The target is a NIPSNAP domain-containing protein from Candidatus Thorarchaeota, whose sequence here may be one domain of the whole.

Target sequence: MAIYMLYRTKSKDEKSGELNELREEFEGIYKKYKVNIIGFWETADDPSEVYYISKYEDEADYKSTTDQLRSDERYAELTKKLEEVRLDFQAVKLTPLWIPE

Starting binder, the first parent sequence: NALARALGLSEEEARKVAEAVGEVMFKLSGYSPMEKLFYTYLYLRRYGFTYGKAQTLVEKLAEEAGLSKEESREMRRMVSRAYRAARQ

Predicted starting complex, target first:
Amino acid sequence: MAIYMLYRTKSKDEKSGELNELREEFEGIYKKYKVNIIGFWETADDPSEVYYISKYEDEADYKSTTDQLRSDERYAELTKKLEEVRLDFQAVKLTPLWIPE
Amino acid sequence: NALARALGLSEEEARKVAEAVGEVMFKLSGYSPMEKLFYTYLYLRRYGFTYGKAQTLVEKLAEEAGLSKEESREMRRMVSRAYRAARQ
């Protein structure tokens, strides 16, 4: 059954530019591996806090996709840079109750 | 320059940043430092810089110019609002 991952990242206020530059680079990686990104959002009036949701067709798709990402050298490099600027990070696996068209 | 080297800008990118700063300095000489940096962001966007990269550049310029924390925060709010408005 479909799996949705919700991610939240918060940086120091003065690092919001670096956070957003990294976010745009991650978008390129997600396009490379055809990760189904539902969207990226920022908290209203707070560019230092971003959310995004990715969708996977099932557990096998989720595992396969994350294994590919973890093997990518650019993804690993970007992740290290992200860890240097972020203050907080959450990842939540979601199971749908209702997905409108 | 030192900013271009610190940020890994190509020569073309560095020229565009210098052009944006020059336009702001020439056309907006009476504006506050915060307003000048906000308009620098807008010129960078027009020149093809992404939101994140343009925001990073003006954050670094604000640091070099010695903007107060309050001035930098207001600049960030204006940049974020302009980005969101452009997408709607």
């Amino acid at each position: 059954m479909a799996i949705y991952m919700l991610y939240r990242t918060k940086s120091k206020d003065e690092k919001s530019g670096e956070l957003n530059e990294l976010r745009e680079e991650f978008e390129g990686i997600y396009k490379k591996y055809k990760v189904n990104i539902i969207g990226f959002w920022e908290t209203a009036d707070d560019p230092s806090e971003v959310y995004y949701i990715s969708k996977y067709e099932d557990e096998a798709d989720y595992k396969s996709t994350t294994d590919q990402l973890r093997s990518d050298e650019r993804y690993a490099e970007l992740t290290k840079k992200l860890e240097e600027v972020r203050l907080d990070f959450q990842a939540v696996k979601l199971t749908p109750l209702w997905i409108p068209e | 320059n030192a900013l271009a080297r610190a940020l890994g800008l190509s020569e073309e990118e560095a020229r565009k940043v210098a052009e944006a700063v020059g336009e702001v300095m020439f056309k907006l000489s009476g504006y506050s430092p915060m307003e000048k940096l906000f308009y620098t962001y807008l010129y960078l966007r027009r020149y093809g810089f992404t939101y994140g990269k343009a925001q990073t550049l003006v954050e670094k310029l604000a640091e070099e110019a010695g903007l107060s924390k309050e001035e930098s925060r207001e600049m960030r709010r204006m940049v974020s609002r302009a980005y969101r408005a452009a997408r709607q």

Every structure and every verdict below comes from a computer model's prediction; none has been measured at the bench.

### Arginine in place of Glu59

Glu59 sits on the binder's fourth helix, in slight contact with the target's Glu14, Ser16 and Gly17. What happens when its negative charge becomes a positive one? The mutant is a poorer predicted binder, and the parent sequence stands. The model no longer places the binder with confidence, so there are no new contacts to read. A positive charge might have been expected to suit Glu14, so the contacts don't explain the loss.

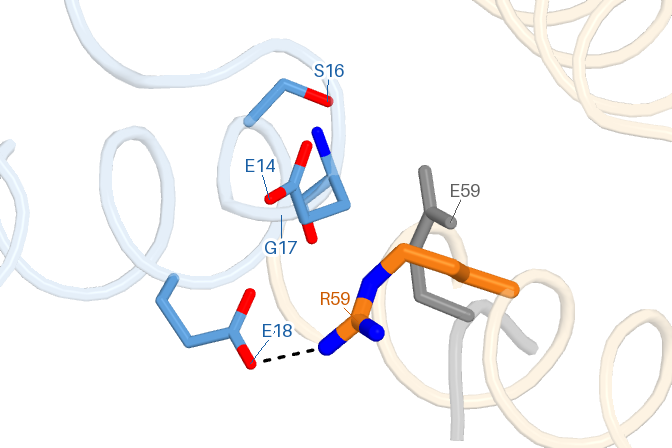
Close-up of arginine in place of Glu59, with the target's Glu14, Ser16, Gly17 and Glu18; the old side chain is gray, the new one orange and the target's residues blue. In every panel, a dashed line is a polar contact in that particular model; the discussion ignores those that don't recur across predictions.

### Glutamate in place of Lys53

Lys53, also on helix 4, lightly touches the target's Glu21 and Glu24. How does a glutamate fare in the same place? It is strongly disfavored by the calculation, and the parent sequence is kept. No trustworthy docked arrangement emerges. The likely reason is charge: a negative side chain now faces two negative target residues.

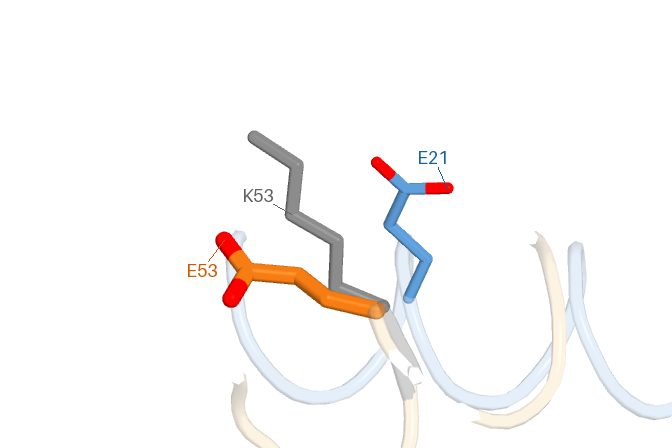
Close-up of glutamate in place of Lys53, laid onto the earlier design's pose, with the target's Glu21.

### Leucine in place of Gln55, glutamine in place of Glu59

Both positions are on helix 4. Gln55 hydrogen-bonds to the target's Ser16 and Asn20 and rests on Gly17, while Glu59 has only its slight contacts. What do a nonpolar residue at 55 and an uncharged polar one at 59 do together? They bring a large predicted gain, and this mutant becomes the parent sequence.

Leu55 now lies against the target's Ser16, Gly17 and Pro47. Gln59 hydrogen-bonds to Ser16 and to the backbone of Asp13 and Gly17, and rests on Glu14. Elsewhere, the binder's Tyr51 gains a hydrogen bond to Glu42, Lys53 a salt bridge with Glu21, and Arg76 one with Asp13, though Arg84 gives up its salt bridge with Glu42. Leucine probably suits the nonpolar surface of Pro47, but the mutations came together, so neither can claim the gain.

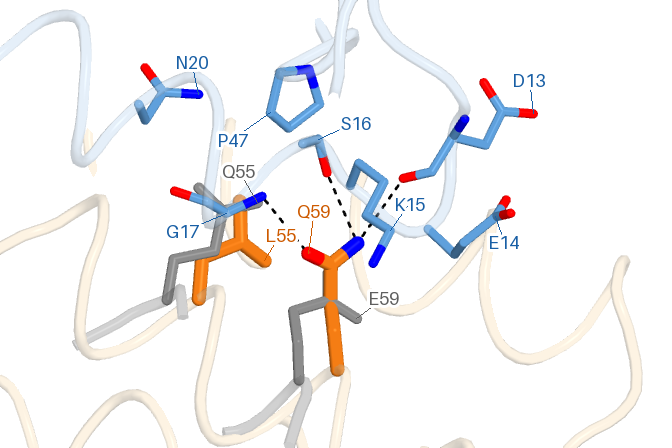
Close-up of leucine in place of Gln55 and glutamine in place of Glu59, with the target's Asp13, Glu14, Lys15, Ser16, Gly17, Asn20 and Pro47.

### Aspartate in place of Gly52, valine in place of Arg84

Gly52, on helix 4, uses its backbone to hydrogen-bond to the target's Glu24. Arg84, on helix 5, forms a salt bridge with Asp45. Can the interface take a new negative charge at one end and the loss of a positive one at the other? This pair is expected to hurt badly, so the parent sequence is unchanged. The binder has no reliable placement in the model. Both mutations make the binder more negative beside acidic target residues, which may be the trouble, though their shares can't be separated.

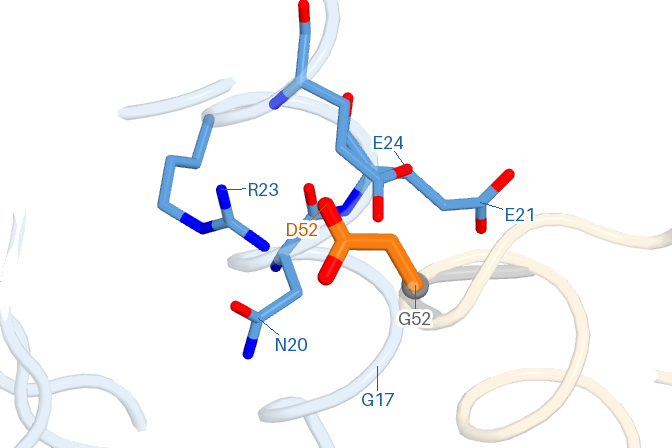
Close-up of aspartate in place of Gly52, laid onto the earlier design's pose, with the target's Gly17, Asn20, Glu21, Arg23 and Glu24.

### Lysine in place of Gln59, arginine in place of Lys60

Gln59 holds the hydrogen bonds just described, to Ser16 and to the backbone of Asp13 and Gly17. Its helix 4 neighbor Lys60 pairs with the target's Glu18 but also sits near Lys15, a like charge. Would a positive residue at 59 and a different one at 60 serve as well? The mutant is a much poorer predicted binder, and the parent sequence remains. Its docked position is uncertain. Extra positive charge near Lys15 may be unwelcome, but the test doesn't say which mutation matters.

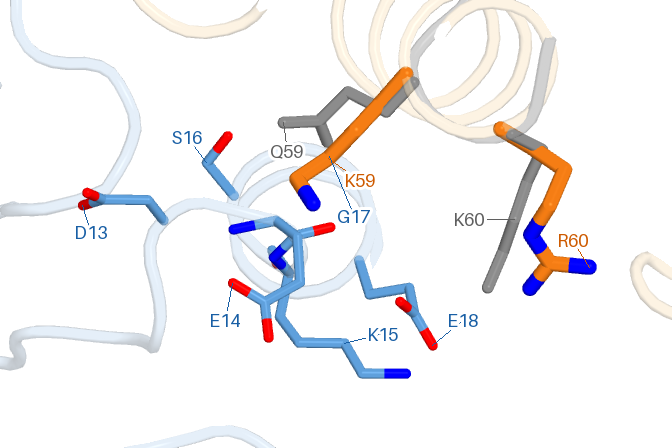
Close-up of lysine in place of Gln59 and arginine in place of Lys60, laid onto the earlier design's pose, with the target's Asp13, Glu14, Lys15, Ser16, Gly17 and Glu18.

### Methionine in place of Leu55, glutamate in place of Gln59, methionine in place of Arg76

Leu55 lies against Ser16, Gly17 and Pro47, and Gln59 keeps its hydrogen bonds. Arg76, on helix 5, rests on the target's Asp13 and Pro47 and forms a salt bridge with Asp13. Do these three replacements hold the same ground? The calculation disfavors them, and the parent sequence stays.

Met55 keeps its neighbors and adds Asn20. Glu59 still hydrogen-bonds to Ser16 and the backbone of Gly17, but no longer to that of Asp13. Met76 only grazes Ser16 and Pro47. The binder's Arg73 takes over the salt bridge with Asp13, and Arg84 gains one with Glu42, yet Tyr51 loses its hydrogen bond to Glu42. Uncharged methionine can't pair with Asp13 as arginine did, which may be part of the cost.

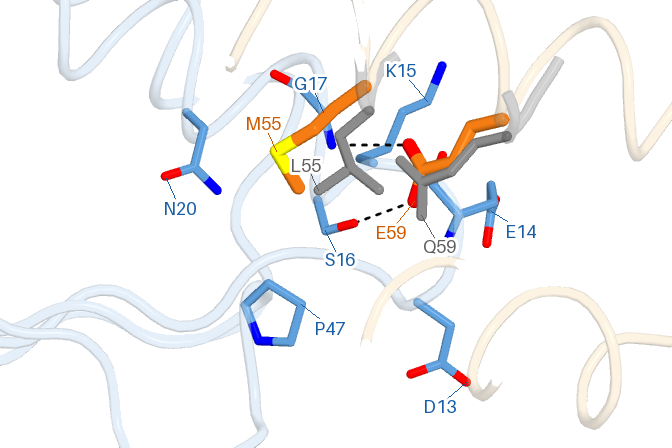
Close-up of glutamate in place of Gln59 and methionine in place of Leu55, with the target's Asp13, Glu14, Lys15, Ser16, Gly17, Asn20 and Pro47.

### Glutamine in place of Thr56, histidine in place of Arg76, tyrosine in place of Arg81

Thr56, on helix 4, hydrogen-bonds to the target's Glu21 and to the backbone of Gly17 and Glu18. On helix 5, Arg76 pairs with Asp13, and Arg81 pairs with Asp45. What becomes of the interface when all three change? A large predicted loss follows, and the parent sequence is retained. No dependable pose is left to describe. Tyrosine lacks the positive charge that arginine offers Asp45, a plausible contributor among three.

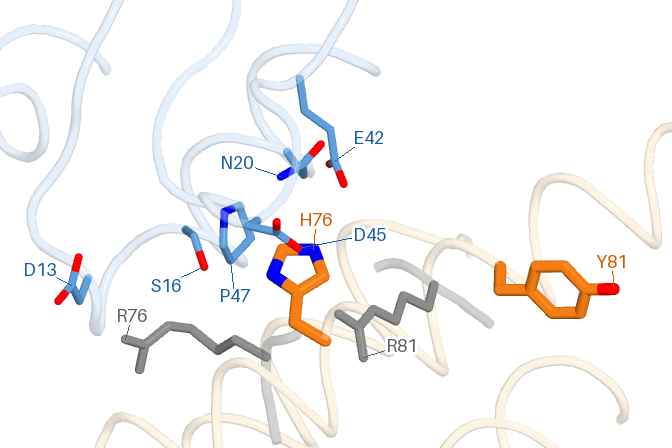
Close-up of histidine in place of Arg76 and tyrosine in place of Arg81, with the target's Asp13, Ser16, Asn20, Glu42, Asp45 and Pro47.

### Glutamate in place of Arg45, methionine in place of Leu55, phenylalanine in place of Ser80

Arg45, on helix 3, has no steady contact with the target. Leu55 has its place against Ser16, Gly17 and Pro47. Ser80, on helix 5, hydrogen-bonds to Glu42 and rests on Asp45 and Pro47. Does a large aromatic ring at 80 work in this company? The mutant is a far poorer predicted binder, and the parent sequence carries on. The model can't settle where it docks. Phenylalanine's side chain can't hydrogen-bond to Glu42 as serine's does, which may matter, but no mutation is tested alone.

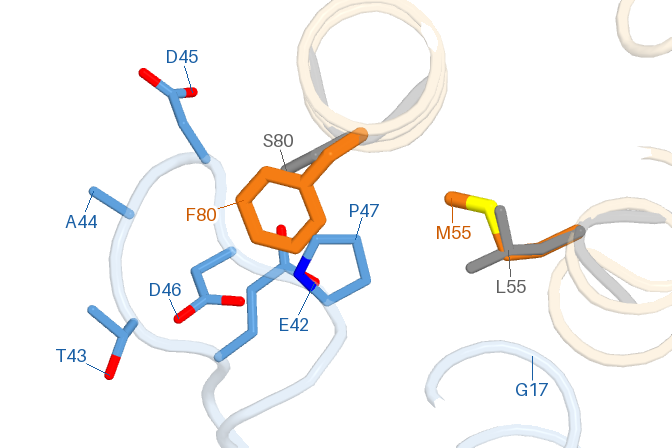
Close-up of phenylalanine in place of Ser80 and methionine in place of Leu55, laid onto the earlier design's pose, with the target's Gly17, Glu42, Thr43, Ala44, Asp45, Asp46 and Pro47.

### Lysine in place of Arg73

Arg73 is on helix 5 and has no steady contact with the target in the parent sequence. Does it matter which positive residue stands there? Hardly: the mutant is predicted to bind about as well, and the parent sequence is kept. Lys73 makes no steady contact either. With the charge preserved and nothing touched, a level result is unsurprising.

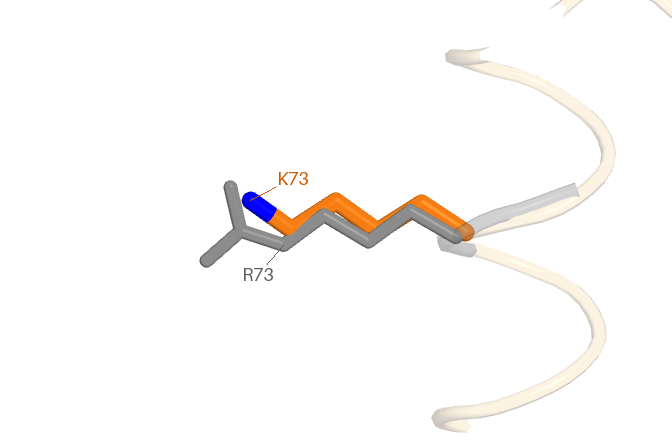
Close-up of lysine in place of Arg73, with no target residue close enough to be drawn.

### Arginine in place of Lys53, valine in place of Leu55, alanine in place of Thr56

All three positions are on helix 4. Lys53 pairs with the target's Glu21, Leu55 lies against Ser16, Gly17 and Pro47, and Thr56 hydrogen-bonds to Glu21 and to the backbone of Gly17 and Glu18. Are these milder replacements good enough? Together they are expected to hurt severely, and the parent sequence holds its place. The predicted docking is no longer dependable. Alanine has no hydroxyl group with which to replace threonine's hydrogen bonds, a likely part of the loss, though the three can't be untangled.

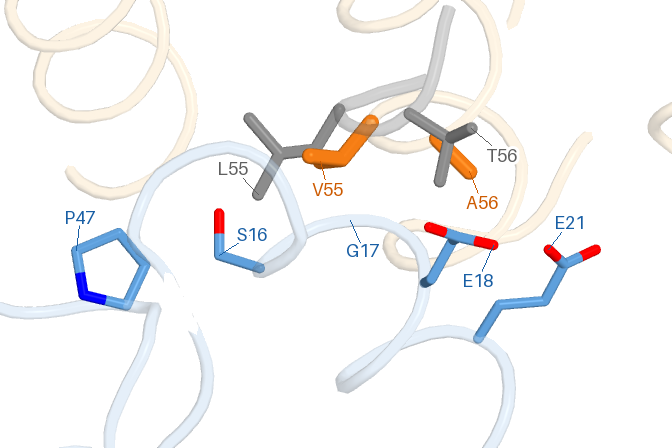
Close-up of alanine in place of Thr56 and valine in place of Leu55, with the target's Ser16, Gly17, Glu18, Glu21 and Pro47.

### Methionine in place of Gln59, arginine in place of Lys60, glutamate in place of Arg84

Gln59 hydrogen-bonds to Ser16 and to the backbone of Asp13 and Gly17, Lys60 pairs with Glu18, and Arg84 pairs with Asp45. What if 59 turns nonpolar while 84 reverses its charge? The calculation strongly disfavors the mutant, so the parent sequence goes on unaltered. Again, no pose can be trusted. Glu84 would set a negative charge near the negative Asp45, a probable penalty, but not one isolated here.

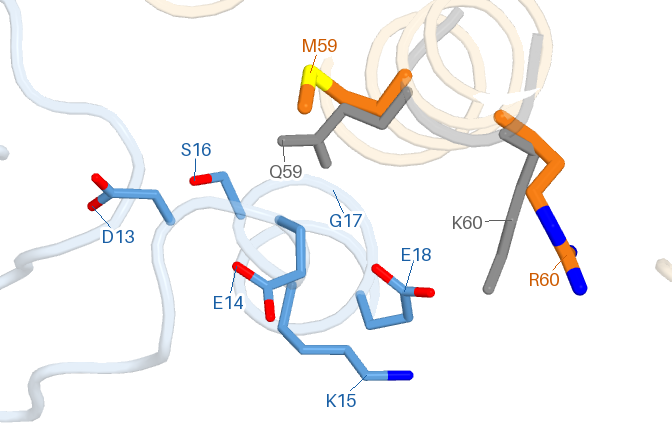
Close-up of methionine in place of Gln59 and arginine in place of Lys60, with the target's Asp13, Glu14, Lys15, Ser16, Gly17 and Glu18.

### Glutamine in place of Glu13, lysine in place of Arg73, glutamine in place of Arg76

Glu13, on helix 2, and Arg73 have no steady target contact. Arg76 rests on Asp13 and Pro47 and forms a salt bridge with Asp13. Can the binder give up that arginine if its neighbors change too? It can: this is a better predicted binder, and it becomes the parent sequence.

Lys73 now reaches the target's Asp13 and forms a salt bridge with it. Gln76 hydrogen-bonds to Asp13 and Ser16 and stays against Pro47, while Gln13 still touches nothing steadily. Perhaps Lys73 supplies the charge for Asp13, leaving 76 free to be neutral and polar. The gain belongs to the set, not to any one member.

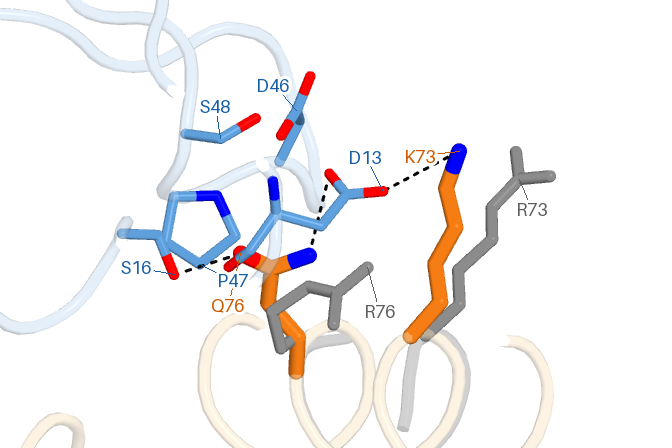
Close-up of glutamine in place of Arg76 and lysine in place of Arg73, with the target's Asp13, Ser16, Asp46, Pro47 and Ser48.

### Threonine in place of Ser80, lysine in place of Arg84

Ser80 hydrogen-bonds to Glu42 and rests on Asp45 and Pro47, and Arg84 pairs with Asp45. Both replacements are close relatives of the originals; are they interchangeable? Not by this prediction, which shows a large loss and leaves the parent sequence in place. Thr80 keeps only faint contact with Glu42 and Pro47, and Lys84 pairs with Glu42 instead of Asp45. Tyr51 also loses its hydrogen bond to Glu42, and Gln76 its bond to Asp13. Threonine's added bulk may be too much here, though Lys84 could share the blame.

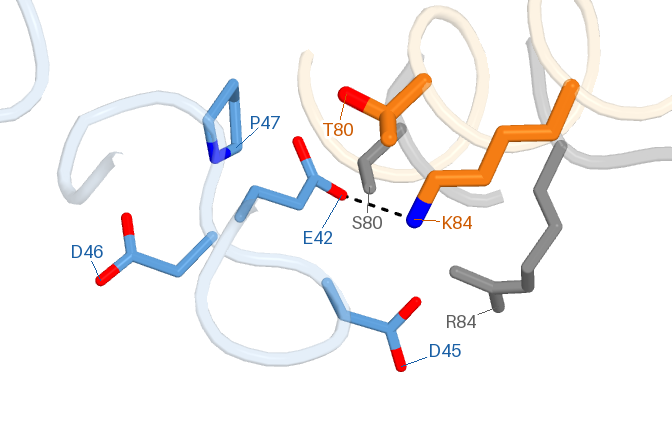
Close-up of threonine in place of Ser80 and lysine in place of Arg84, with the target's Glu42, Asp45, Asp46 and Pro47.

### Lysine in place of Phe26

Phe26, on helix 2, has no steady contact with the target. Can a mutation away from the interface change the prediction? Yes, it is expected to help, and the mutant becomes the parent sequence. Lys26 makes no steady target contact either, so the contacts don't explain the gain.

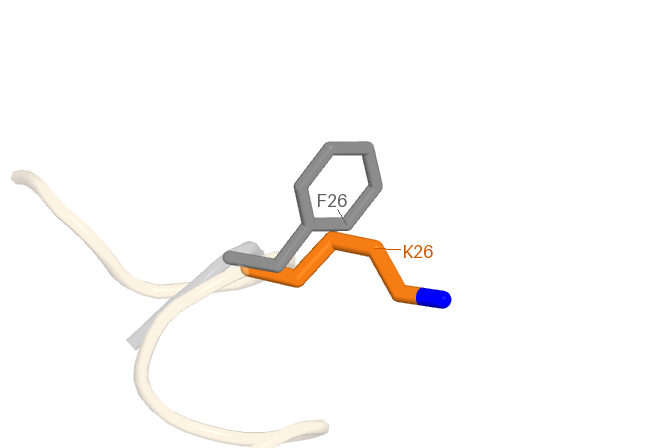
Close-up of lysine in place of Phe26, with no target residue close enough to be drawn.

### Glutamate in place of Tyr51

Tyr51, on helix 4, rests on the target's Asn20 and Pro47 and hydrogen-bonds to Glu42. What does a shorter, negative side chain do there? The mutant is a much poorer predicted binder, and the parent sequence survives. The model loses confidence in the docked arrangement. Glutamate gives up the aromatic ring and brings a negative charge towards Glu42, either of which could account for the loss.

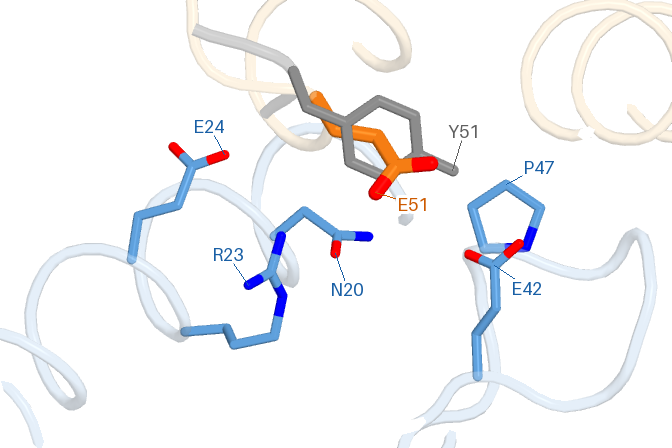
Close-up of glutamate in place of Tyr51, laid onto the earlier design's pose, with the target's Asn20, Arg23, Glu24, Glu42 and Pro47.

### Methionine in place of Leu55, arginine in place of Lys60, tyrosine in place of Ser80

Leu55 lies against Ser16, Gly17 and Pro47, Lys60 pairs with Glu18, and Ser80 hydrogen-bonds to Glu42. Does tyrosine, large but able to hydrogen-bond, suit position 80? In this set it is part of a large predicted loss, and the parent sequence is retained.

Tyr80 in fact touches more: it keeps Glu42, Asp45 and Pro47 and adds a hydrogen bond to the backbone of Asp45. But Met55 now meets only Gly17, Arg60 has no steady partner, Tyr51 loses Glu42 and Pro47, and Arg84 loses its salt bridge with Asp45. Tyrosine's size may disturb its neighbors, though the other mutations may contribute.

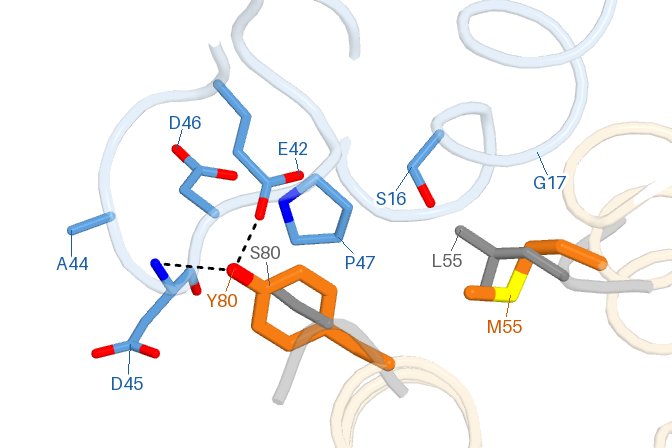
Close-up of tyrosine in place of Ser80 and methionine in place of Leu55, with the target's Ser16, Gly17, Glu42, Ala44, Asp45, Asp46 and Pro47.

### Asparagine in place of Lys60, glutamine in place of Lys73

Lys60 pairs with Glu18, despite lying near Lys15, and Lys73 pairs with Asp13. Are neutral polar residues enough at these places? The pair is a poorer predicted binder, and the parent sequence stays. Asn60 has no steady contact, while Gln73 keeps a hydrogen bond to Asp13. The likely cost is the loss of positive charges facing acidic residues, but which one counts more is unknown.

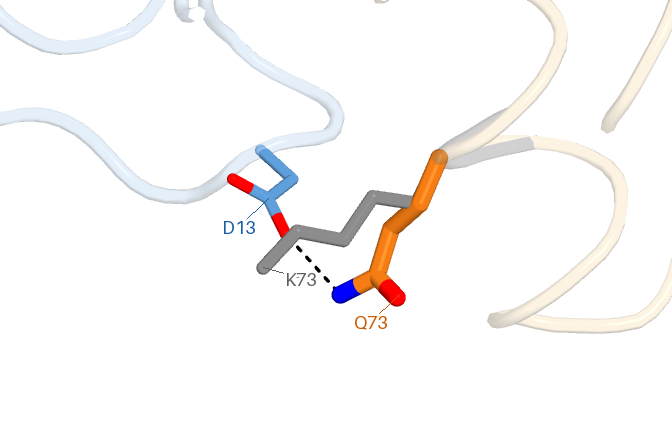
Close-up of glutamine in place of Lys73, with the target's Asp13.

### Valine in place of Gln76, histidine in place of Ser80

Gln76 hydrogen-bonds to Asp13 and Ser16 and rests on Asp13 and Pro47; Ser80 hydrogen-bonds to Glu42. What follows when the first turns nonpolar and the second grows? A large predicted loss, with the parent sequence left as it was. His80 repeats serine's contacts, but Val76 merely brushes Pro47, and Tyr51 lets go of Glu42 and Pro47. Valine's side chain can't hydrogen-bond, a likely factor, though histidine isn't cleared.

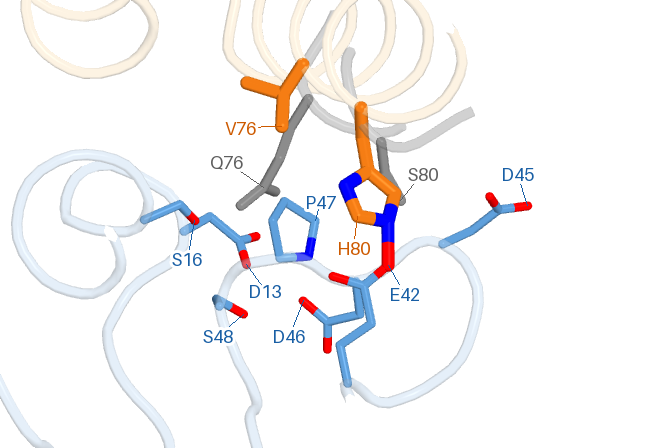
Close-up of histidine in place of Ser80 and valine in place of Gln76, with the target's Asp13, Ser16, Glu42, Asp45, Asp46, Pro47 and Ser48.

### Glutamate in place of Leu55

Leu55 lies against the target's Ser16, Gly17 and Pro47. Can a charged residue take over, with nothing else altered? The calculation disfavors it strongly, and the parent sequence remains. Glu55 hydrogen-bonds to the backbone of Gly17, but the whole binder shifts: Tyr51 moves onto Gly17 and Glu21, losing Asn20 and its bond to Glu42, and Thr50 loses its hydrogen bond to Glu24. A charged side chain is probably a poor match for the nonpolar surface leucine covered.

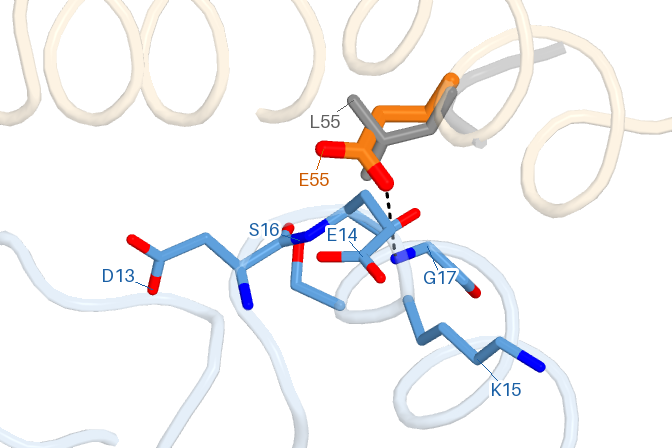
Close-up of glutamate in place of Leu55, with the old binder laid onto the new pose and the target's Asp13, Glu14, Lys15, Ser16 and Gly17.

### What this target wants

The best design is the parent sequence that took in lysine at 26, and it is a far better predicted binder than the starting one.

Final sequence: NALARALGLSEEQARKVAEAVGEVMKKLSGYSPMEKLFYTYLYLRRYGFTYGKALTLVQKLAEEAGLSKEESKEMQRMVSRAYRAARQ

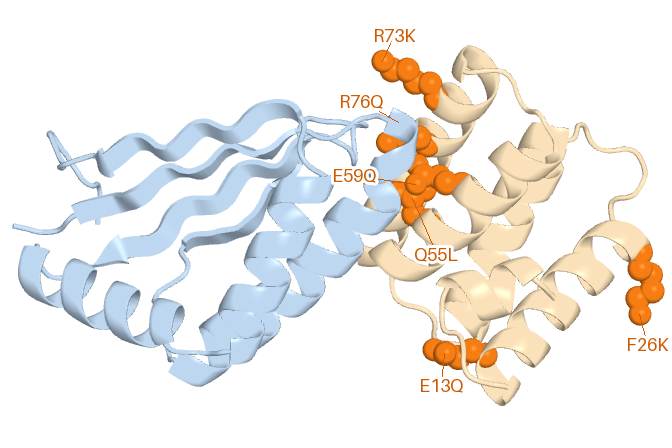
The whole final complex, with the target pale blue, the binder pale orange and the side chains that differ from the start shown as orange spheres.

The target offers a largely acidic helical stretch, from Asp13 to Glu24, beside Glu42 and the loop around Asp45 and Pro47. The predictions favor a binder that meets it with helices 4 and 5.

At the center, position 55 favors leucine. Glutamate fails there on its own; methionine and valine appear only in losing groups, so their own effect is open. Tyrosine at 51 should stay aromatic and uncharged as far as the one test, glutamate, can show. Position 59 favors glutamine, with lysine, methionine and glutamate all found in poorer sets.

Around this center, the predictions favor positive charge facing the acidic residues: lysine at 53, 60 and 73, and arginine at 81 and 84. Only the reversal at 53 is tested alone. Charge isn't the whole story, since arginine at 59 is also disfavored.

Small or neutral polar side chains suit other places. Threonine at 56 and glutamine at 76 hydrogen-bond to the target, and serine at 80 fits where threonine, phenylalanine, tyrosine and histidine all appear in much poorer mutants, always in company. Glycine at 52 is best left alone, on the evidence of one paired test.

What to avoid, then, is negative charge against the acidic surface, larger residues at 80, and the assumption that more contacts mean a better binder. And lysine at 26 is a reminder that a predicted gain can come from a residue that never steadily touches the target.